The starting design is a 119-residue nanobody with no reliably predicted way of sitting on its target, a DUF3072 domain-containing protein from Aurantimonadaceae.

Target: MMYSSKFDHPKHGTYAHPQDVLKDDELSESEKQTVLEEWAASLKHILHNDPDAPQVKATKESLDEAIERLAAGRT

Starting design: EVQLVESGGGVVQPGGSLRLSCAASGFTFSDYFMSWVRQAPGKGPEWVSWIGRSGDFTQYADSVKGRFTISRDNSKNTLYLQMNSLRPEDTALYYCATDKGYNSDDFSSSQGTLVTVSS

Folding the sequences together gives this model.
């Protein structure tokens, strides 16, 4: 079974791509960071149990880029 | 200085229930993601469940979905795992772990509590 590339956040909604979190004007900067961190942590745990999930790995890399962009905007 | 102390393990029949607790001290509990990990005899560790800082976001391994429930009480610095409909394959050492961040492989973990599911 292939893992979904989407993230369903129970409080903030569904995101298809990590960059869409950055574009969501309804989120504060702190909320954007929380969503991205929760998404990345969820993928980390999936990869611990199933390291051969390549679509998950690609999404994790995209999340790392989005988090870095958000952090750069805060310095 | 981080301390994680778990309790609630034991021997139970198939179909039974147990509730594990993990008391945390020495750090700001509400700033950390938390997880439950188990290790069955002769096997590597398996990430069973994790929970976000506020407790609003939870995730489960497919093997336990629908049977286990992770929760936390940040006012009591305590993490919980409610295990229902237990099966012999759930027999393992269960321990709780902190996750300091999404890019960190640094985990602090408890010593573990044995759960044995046997008729």
């Amino acid at each position: 079974m292939m893992y979904s590339s989407k993230f369903d956040h129970p409080k903030h909604g569904t995101y298809a791509h990590p960059q869409d979190v950055l574009k969501d004007d309804e989120l504060s900067e702190s909320e954007k960071q929380t969503v991205l961190e929760e998404w990345a942590a969820s993928l980390k745990h999936i990869l611990h149990n199933d390291p051969d999930a390549p679509q998950v790995k690609a999404t994790k890399e995209s999340l790392d880029e989005a988090i870095e962009r958000l952090a750069a905007g805060r310095t | 200085e981080v301390q994680l102390v778990e309790s609630g393990g034991g021997v139970v029949q198939p179909g039974g229930s147990l509730r594990l607790s993990c008391a945390a001290s020495g750090f700001t509990f509400s700033d950390y993601f938390m997880s439950w990990v188990r290790q069955a005899p002769g096997k590597g560790p398996e990430w069973v469940s994790w929970i976000g800082r506020s407790g609003d976001f939870t995730q489960y391994a497919d093997s336990v979905k629908g049977r286990f429930t992770i929760s936390r009480d940040n006012s009591k610095n305590t993490l919980y795992l409610q295990m229902n409909s237990l099966r012999p394959e759930d027999t393992a050492l269960y321990y709780c772990a902190t996750d300091k961040g999404y890019n960190s492989d640094d985990f602090s973990s408890s010593q573990g509590t044995l759960v044995t599911v046997s008729s």

Every structure and outcome here is computed, with nothing measured in a lab. Numbering runs sequentially along each chain, not by an antibody scheme. Each variant mutates the working design, the best nanobody so far.

## Position 33

Phenylalanine 33 to aspartate changes a CDR1 residue whose contacts are uncertain. Is this variant predicted to bind more poorly than the start?

No, about equally. Its placement stays unresolved, so contacts offer no explanation, and the start remains the working design.

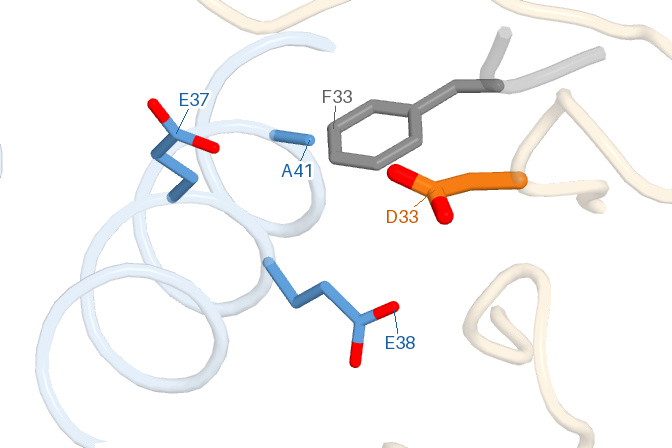
Phenylalanine 33 (gray, old) to aspartate (orange, new), with target Glu37, Glu38 and Ala41 in blue. Here and below, any dashes link polar atoms that lie close in one sampled model; some don't hold up in repeat predictions, and the text doesn't count them.

## Positions 56 and 101

Aspartate 56 to glutamate in CDR2 comes with glycine 101 to serine in CDR3, neither with established contacts. Is this a predicted upgrade or downgrade in binding?

Neither; it is a sideways move. A longer acid and an added hydroxyl leave the placement uncertain, and both are dropped.

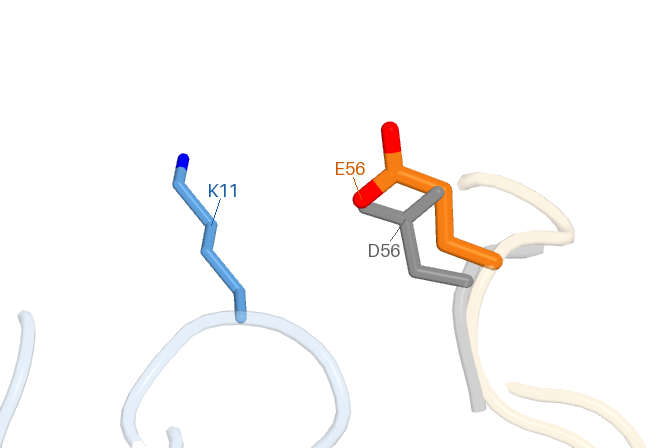
Aspartate 56 to glutamate, with target Lys11.

## Position 101

Glycine 101 to aspartate adds charge at that same CDR3 site. How should its predicted binding rank?

Level with the working design. There is still no dependable interface to interpret, and glycine stays.

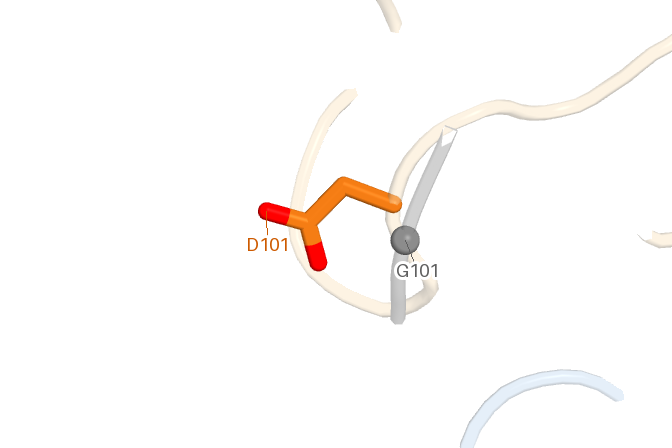
Glycine 101 to aspartate, with no target residue near enough to draw.

## Position 57

Phenylalanine 57 to methionine replaces a CDR2 ring whose partners are unknown. Does it strengthen predicted binding?

Yes, greatly, and this becomes the working design. The nanobody now settles into place, with Met57 against target Phe7, Val35 and Glu38. A slimmer, flexible chain probably fits where the rigid ring could not.

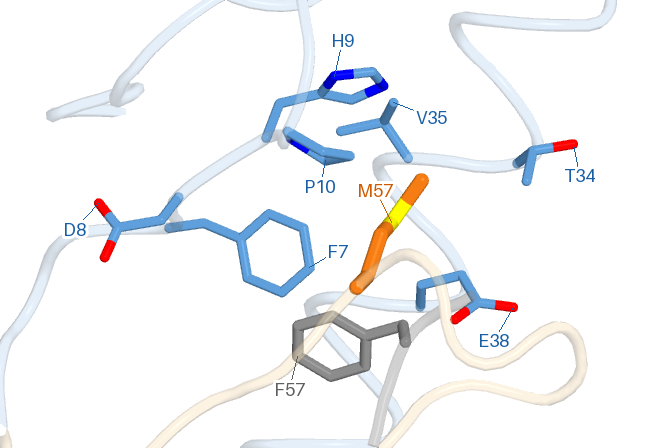
Phenylalanine 57 to methionine, with target residues including Phe7, Val35 and Glu38.

## Position 107

Phenylalanine 107 to threonine alters a CDR3 residue lying against target Lys44, His45 and His48. How does it rate for predicted binding?

Very harmful, most likely. The complex becomes uncertain, perhaps because a small polar side chain cannot cover this stretch of helix as the ring does.

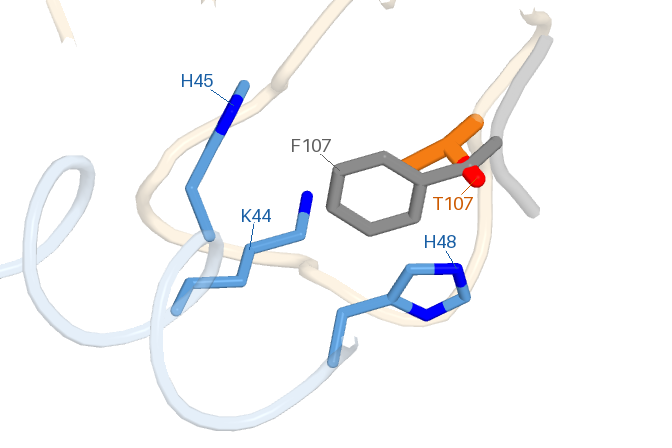
Phenylalanine 107 to threonine, overlaid on the earlier pose, with target Lys44, His45 and His48.

## Positions 35 and 58

Serine 35 to threonine accompanies threonine 58 to tyrosine. Ser35, just past CDR1, touches and hydrogen-bonds to target His45, while Thr58, at the end of CDR2, grazes target Asp8. Is this a poorer predicted binder?

Yes, far poorer, with no settled placement. An extra methyl may crowd His45, or the tyrosine may be too large; their effects cannot be separated.

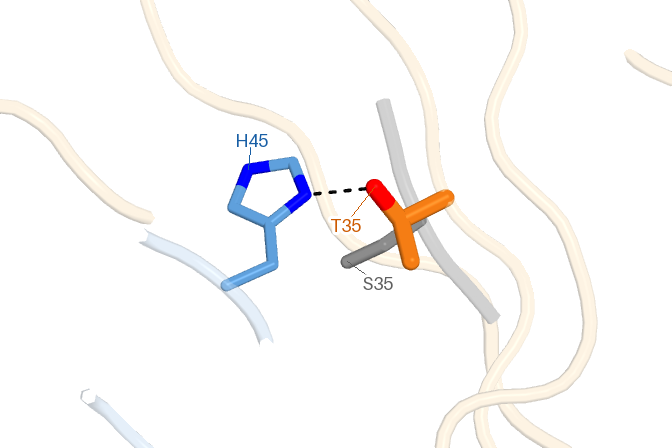
Serine 35 to threonine, with target His45.

## Positions 50 and 104

Tryptophan 50 to serine joins serine 104 to glutamate. Trp50, at the base of CDR2, contacts target Phe7, Glu38, Ala41, Ser42 and His45, and the backbone of CDR3's Ser104 hydrogen-bonds to target Lys44. Upgrade or downgrade?

A large predicted downgrade, leaving no reliable complex. Losing the broad indole plausibly hollows out the interface, though the glutamate may contribute.

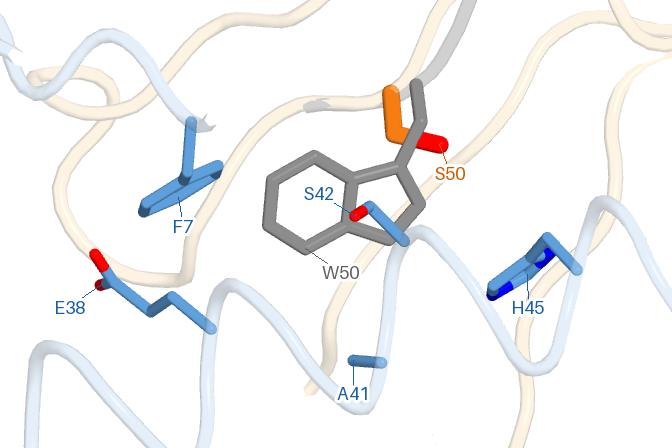
Tryptophan 50 to serine, with target Phe7, Glu38, Ala41, Ser42 and His45.

## Positions 57 and 58

Methionine 57 to arginine and threonine 58 to tyrosine change neighbors: the first rests on target Phe7, Val35 and Glu38, and the second brushes Asp8. Where does predicted binding rank?

Far below the working design, with the placement unresolved. Both side chains grow, so crowding is plausible. Tyr58 has now appeared in two poor variants, but never alone.

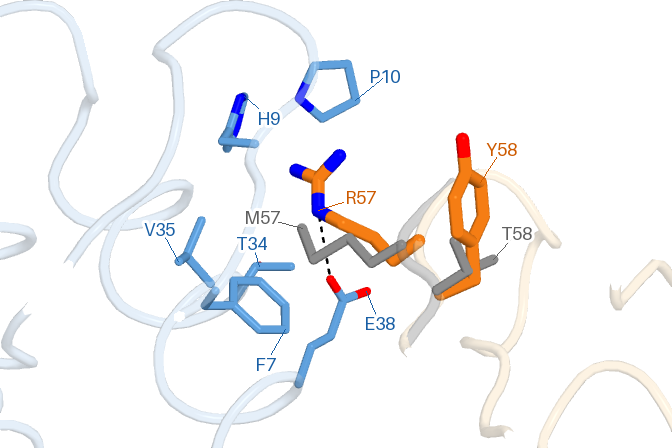
Methionine 57 to arginine and threonine 58 to tyrosine, with target residues including Phe7, Val35 and Glu38.

## Position 33 again

Phenylalanine 33 to methionine replaces a ring that now lies on target Glu38 and Ala41. Does it strengthen modelled binding?

No, predicted binding gets much weaker, and the arrangement becomes doubtful. Methionine is also hydrophobic, which suggests that the ring's flat, rigid shape matters against this helix.

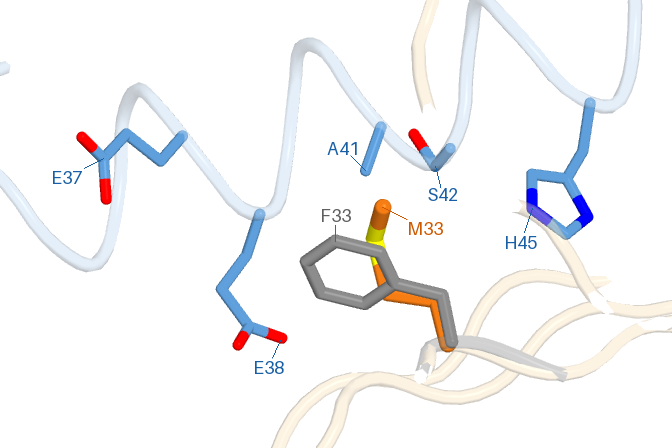
Phenylalanine 33 to methionine, overlaid on the earlier pose, with target residues including Glu38 and Ala41.

## Position 53

Arginine 53 to histidine changes a CDR2 residue in light contact with target Glu38. How does it rate for predicted binding?

Harmful, most likely. His53 finds no lasting partner. Binder Met57 gains target Pro10 but loses Val35, while binder Trp50 and Asp99 lose their packing on target Phe7 and Lys44, respectively. The cost may come from this wider shift.

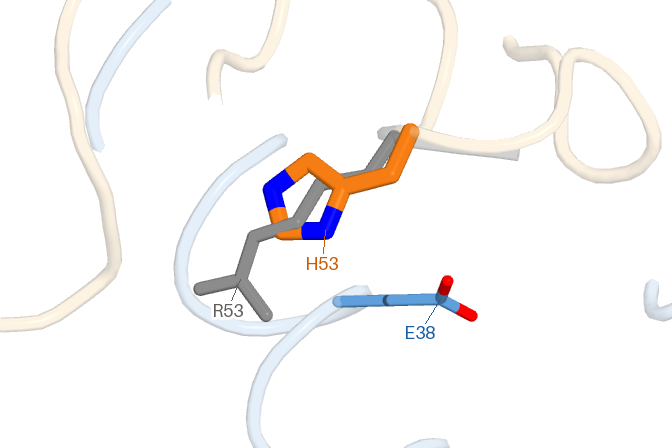
Arginine 53 to histidine, with target Glu38.

## Positions 50 and 56

Tryptophan 50 to leucine is paired with aspartate 56 to methionine. Trp50 spans target Phe7 and the helix from Glu38 to His45, while Asp56 skims target Pro10. Is this a poorer predicted binder?

Yes, by a wide margin, and its placement is unclear. Leucine may, like serine, be too small to replace the indole, but neither variant isolates position 50.

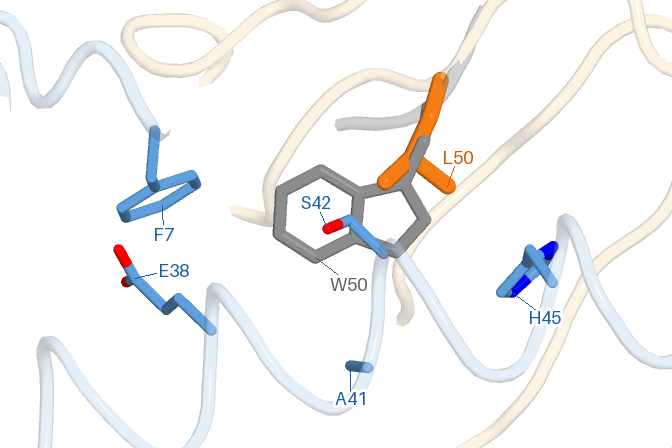
Tryptophan 50 to leucine, with target Phe7, Glu38, Ala41, Ser42 and His45.

## Positions 57 and 101

Methionine 57 to alanine comes with glycine 101 to serine. Met57 meets target Phe7, Val35 and Glu38, while Gly101 has no consistent partner. Upgrade or downgrade?

A large predicted upgrade, and both mutations enter the working design. Ala57 only brushes target Phe7, His9, Pro10 and Glu38, and the Ser101 backbone hydrogen-bonds to target Lys44. Binder Asp56 gains packing and a salt bridge with target Lys11, and binder Tyr102 reaches target Glu37. Alanine may let CDR2 settle closer, and serine may steady CDR3, but neither can take sole credit.

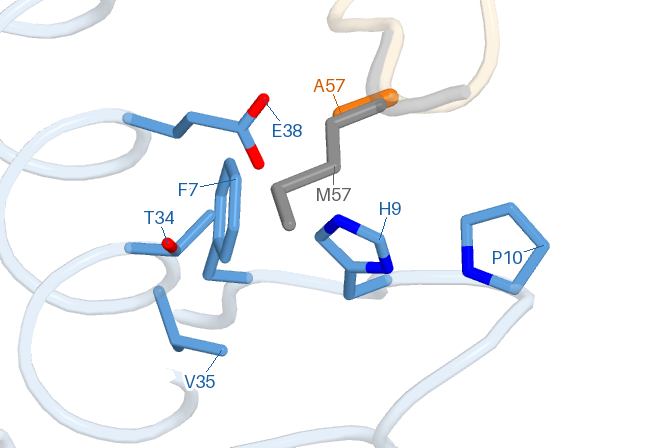
Methionine 57 to alanine, with target residues including Phe7, His9, Pro10 and Glu38.

## Position 107 again

Phenylalanine 107 to arginine replaces the ring resting on target Lys44, His45 and His48. How should predicted binding rank?

Far below the working design, without a trustworthy placement. As with threonine, lost aromatic packing is a likely cause, and a positive charge beside Lys44 may add to it.

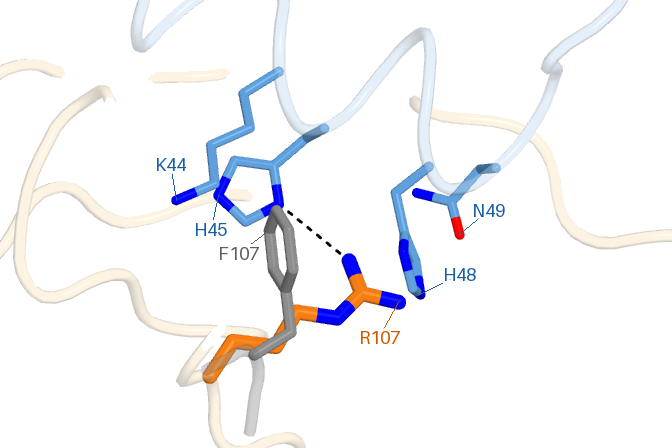
Phenylalanine 107 to arginine, with target Lys44, His45, His48 and Asn49.

## Threonine at position 33

Phenylalanine 33 to threonine puts a hydroxyl where the ring meets target Glu38 and Ala41. Does it strengthen predicted binding?

No, it weakens it greatly. Thr33 hydrogen-bonds to target His45, and binder Arg53 gains a backbone hydrogen bond and a salt bridge with target Glu38, while binder Asp56 loses its packing on target Lys11. New polar contacts apparently cannot make up for the ring.

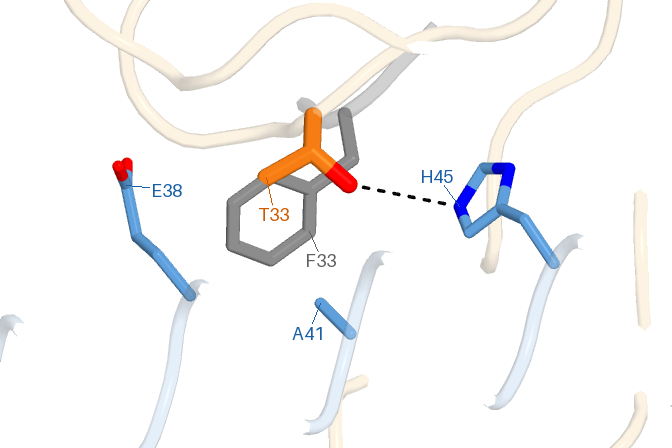
Phenylalanine 33 to threonine, with target Glu38, Ala41 and His45.

## Positions 52 and 107

Glycine 52 to asparagine accompanies phenylalanine 107 to proline. Gly52 in CDR2 just reaches target Glu38, and Phe107 covers target Lys44, His45 and His48. How does the pair rate for predicted binding?

Very harmful, most likely, with no clear complex. This fits the other losses of Phe107, although proline could also distort CDR3 and asparagine could crowd Glu38.

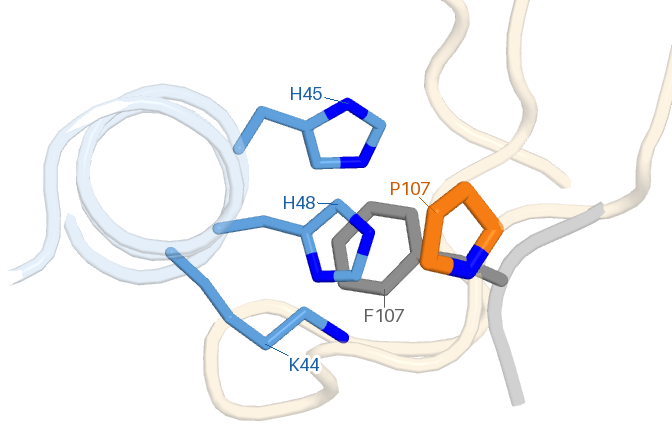
Phenylalanine 107 to proline, overlaid on the earlier pose, with target Lys44, His45 and His48.

## Positions 56 and 59

Aspartate 56 to isoleucine joins glutamine 59 to phenylalanine. Asp56 forms a salt bridge with target Lys11, while Gln59, just beyond CDR2, hydrogen-bonds to the target's Lys6 backbone and leans on Phe7. Is this a poorer predicted binder?

Yes, much poorer, and it no longer docks convincingly. Neither hydrophobic side chain can make the original polar bond, so either could be responsible.

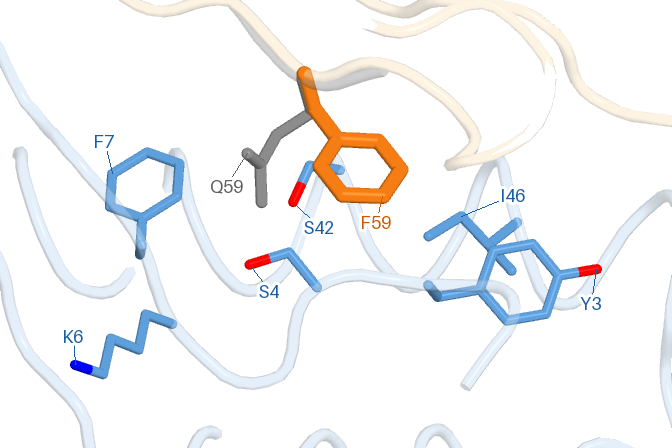
Glutamine 59 to phenylalanine, overlaid on the earlier pose, with target residues including Tyr3, Lys6 and Phe7.

## Positions 59 and 100

Glutamine 59 to phenylalanine now comes with lysine 100 to glutamate. Gln59 engages target Lys6 and Phe7, whereas Lys100 in CDR3 has no persistent target contact. Upgrade or downgrade?

A steep predicted downgrade, again with uncertain placement. Suspicion falls on the shared loss of glutamine's hydrogen bond, though the charge reversal may also matter.

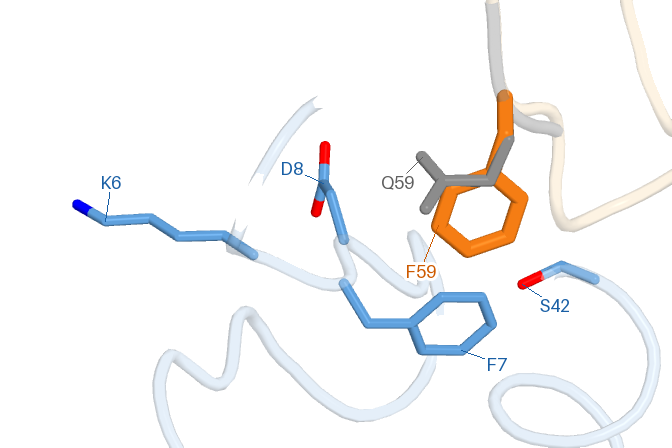
Glutamine 59 to phenylalanine, overlaid on the earlier pose, with target Lys6, Phe7, Asp8 and Ser42.

## Position 54

Serine 54 to aspartate adds a charge at a CDR2 site with no regular target contact. Where does predicted binding rank?

Above the working design, so the mutation is kept. Asp54 lies near target Glu38, where like charges would ordinarily repel, and the contacts do not explain the gain.

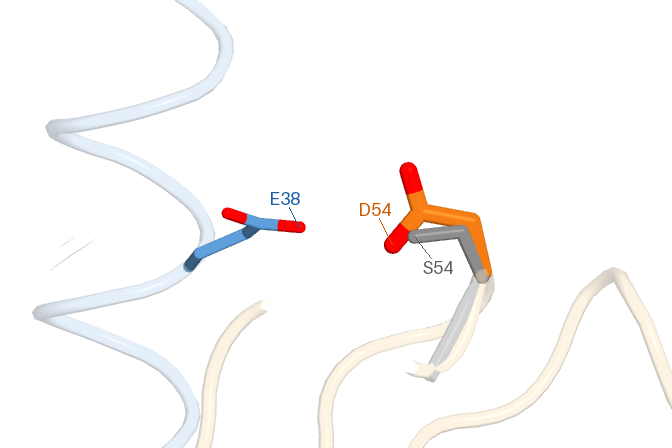
Serine 54 to aspartate, with target Glu38.

## The resulting design

The best design carries serine 54 to aspartate, phenylalanine 57 to alanine and glycine 101 to serine. It ranks far above the start, with a confidently predicted interface.

Final design: EVQLVESGGGVVQPGGSLRLSCAASGFTFSDYFMSWVRQAPGKGPEWVSWIGRDGDATQYADSVKGRFTISRDNSKNTLYLQMNSLRPEDTALYYCATDKSYNSDDFSSSQGTLVTVSS

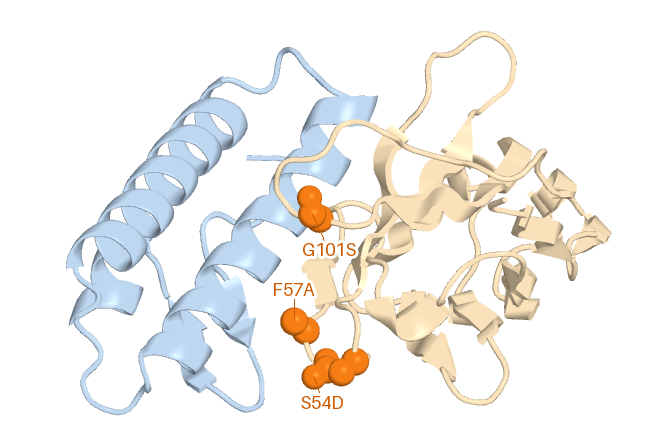
The final complex, with the target pale blue, the binder pale orange and side chains that differ from the start as orange spheres.

The predictions favor aromatic side chains along the target's helix: binder Phe33 on Glu38 and Ala41, Trp50 between that helix and Phe7, and Phe107 on Lys44, His45 and His48. Single mutations support both phenylalanines, while the case for Trp50 rests on paired ones. Binder Val37, Trp47, Asp62 and Tyr102 also make contact but are untested.

Around this core, the favored design places polar groups. Binder Ser35 hydrogen-bonds to target His45, Gln59 to the target's Lys6 backbone, and Asp56 pairs with target Lys11. Binder Asp99, Ser101 and Ser104 gather around target Lys44.

The predictions also favor a small residue at 57 together with serine at 101, arginine over histidine at 53, and aspartate at 54. They argue against bulk at 57 and possibly 58, hydrophobic replacements at 56 and 59, and giving up an interface ring, even in exchange for a new hydrogen bond.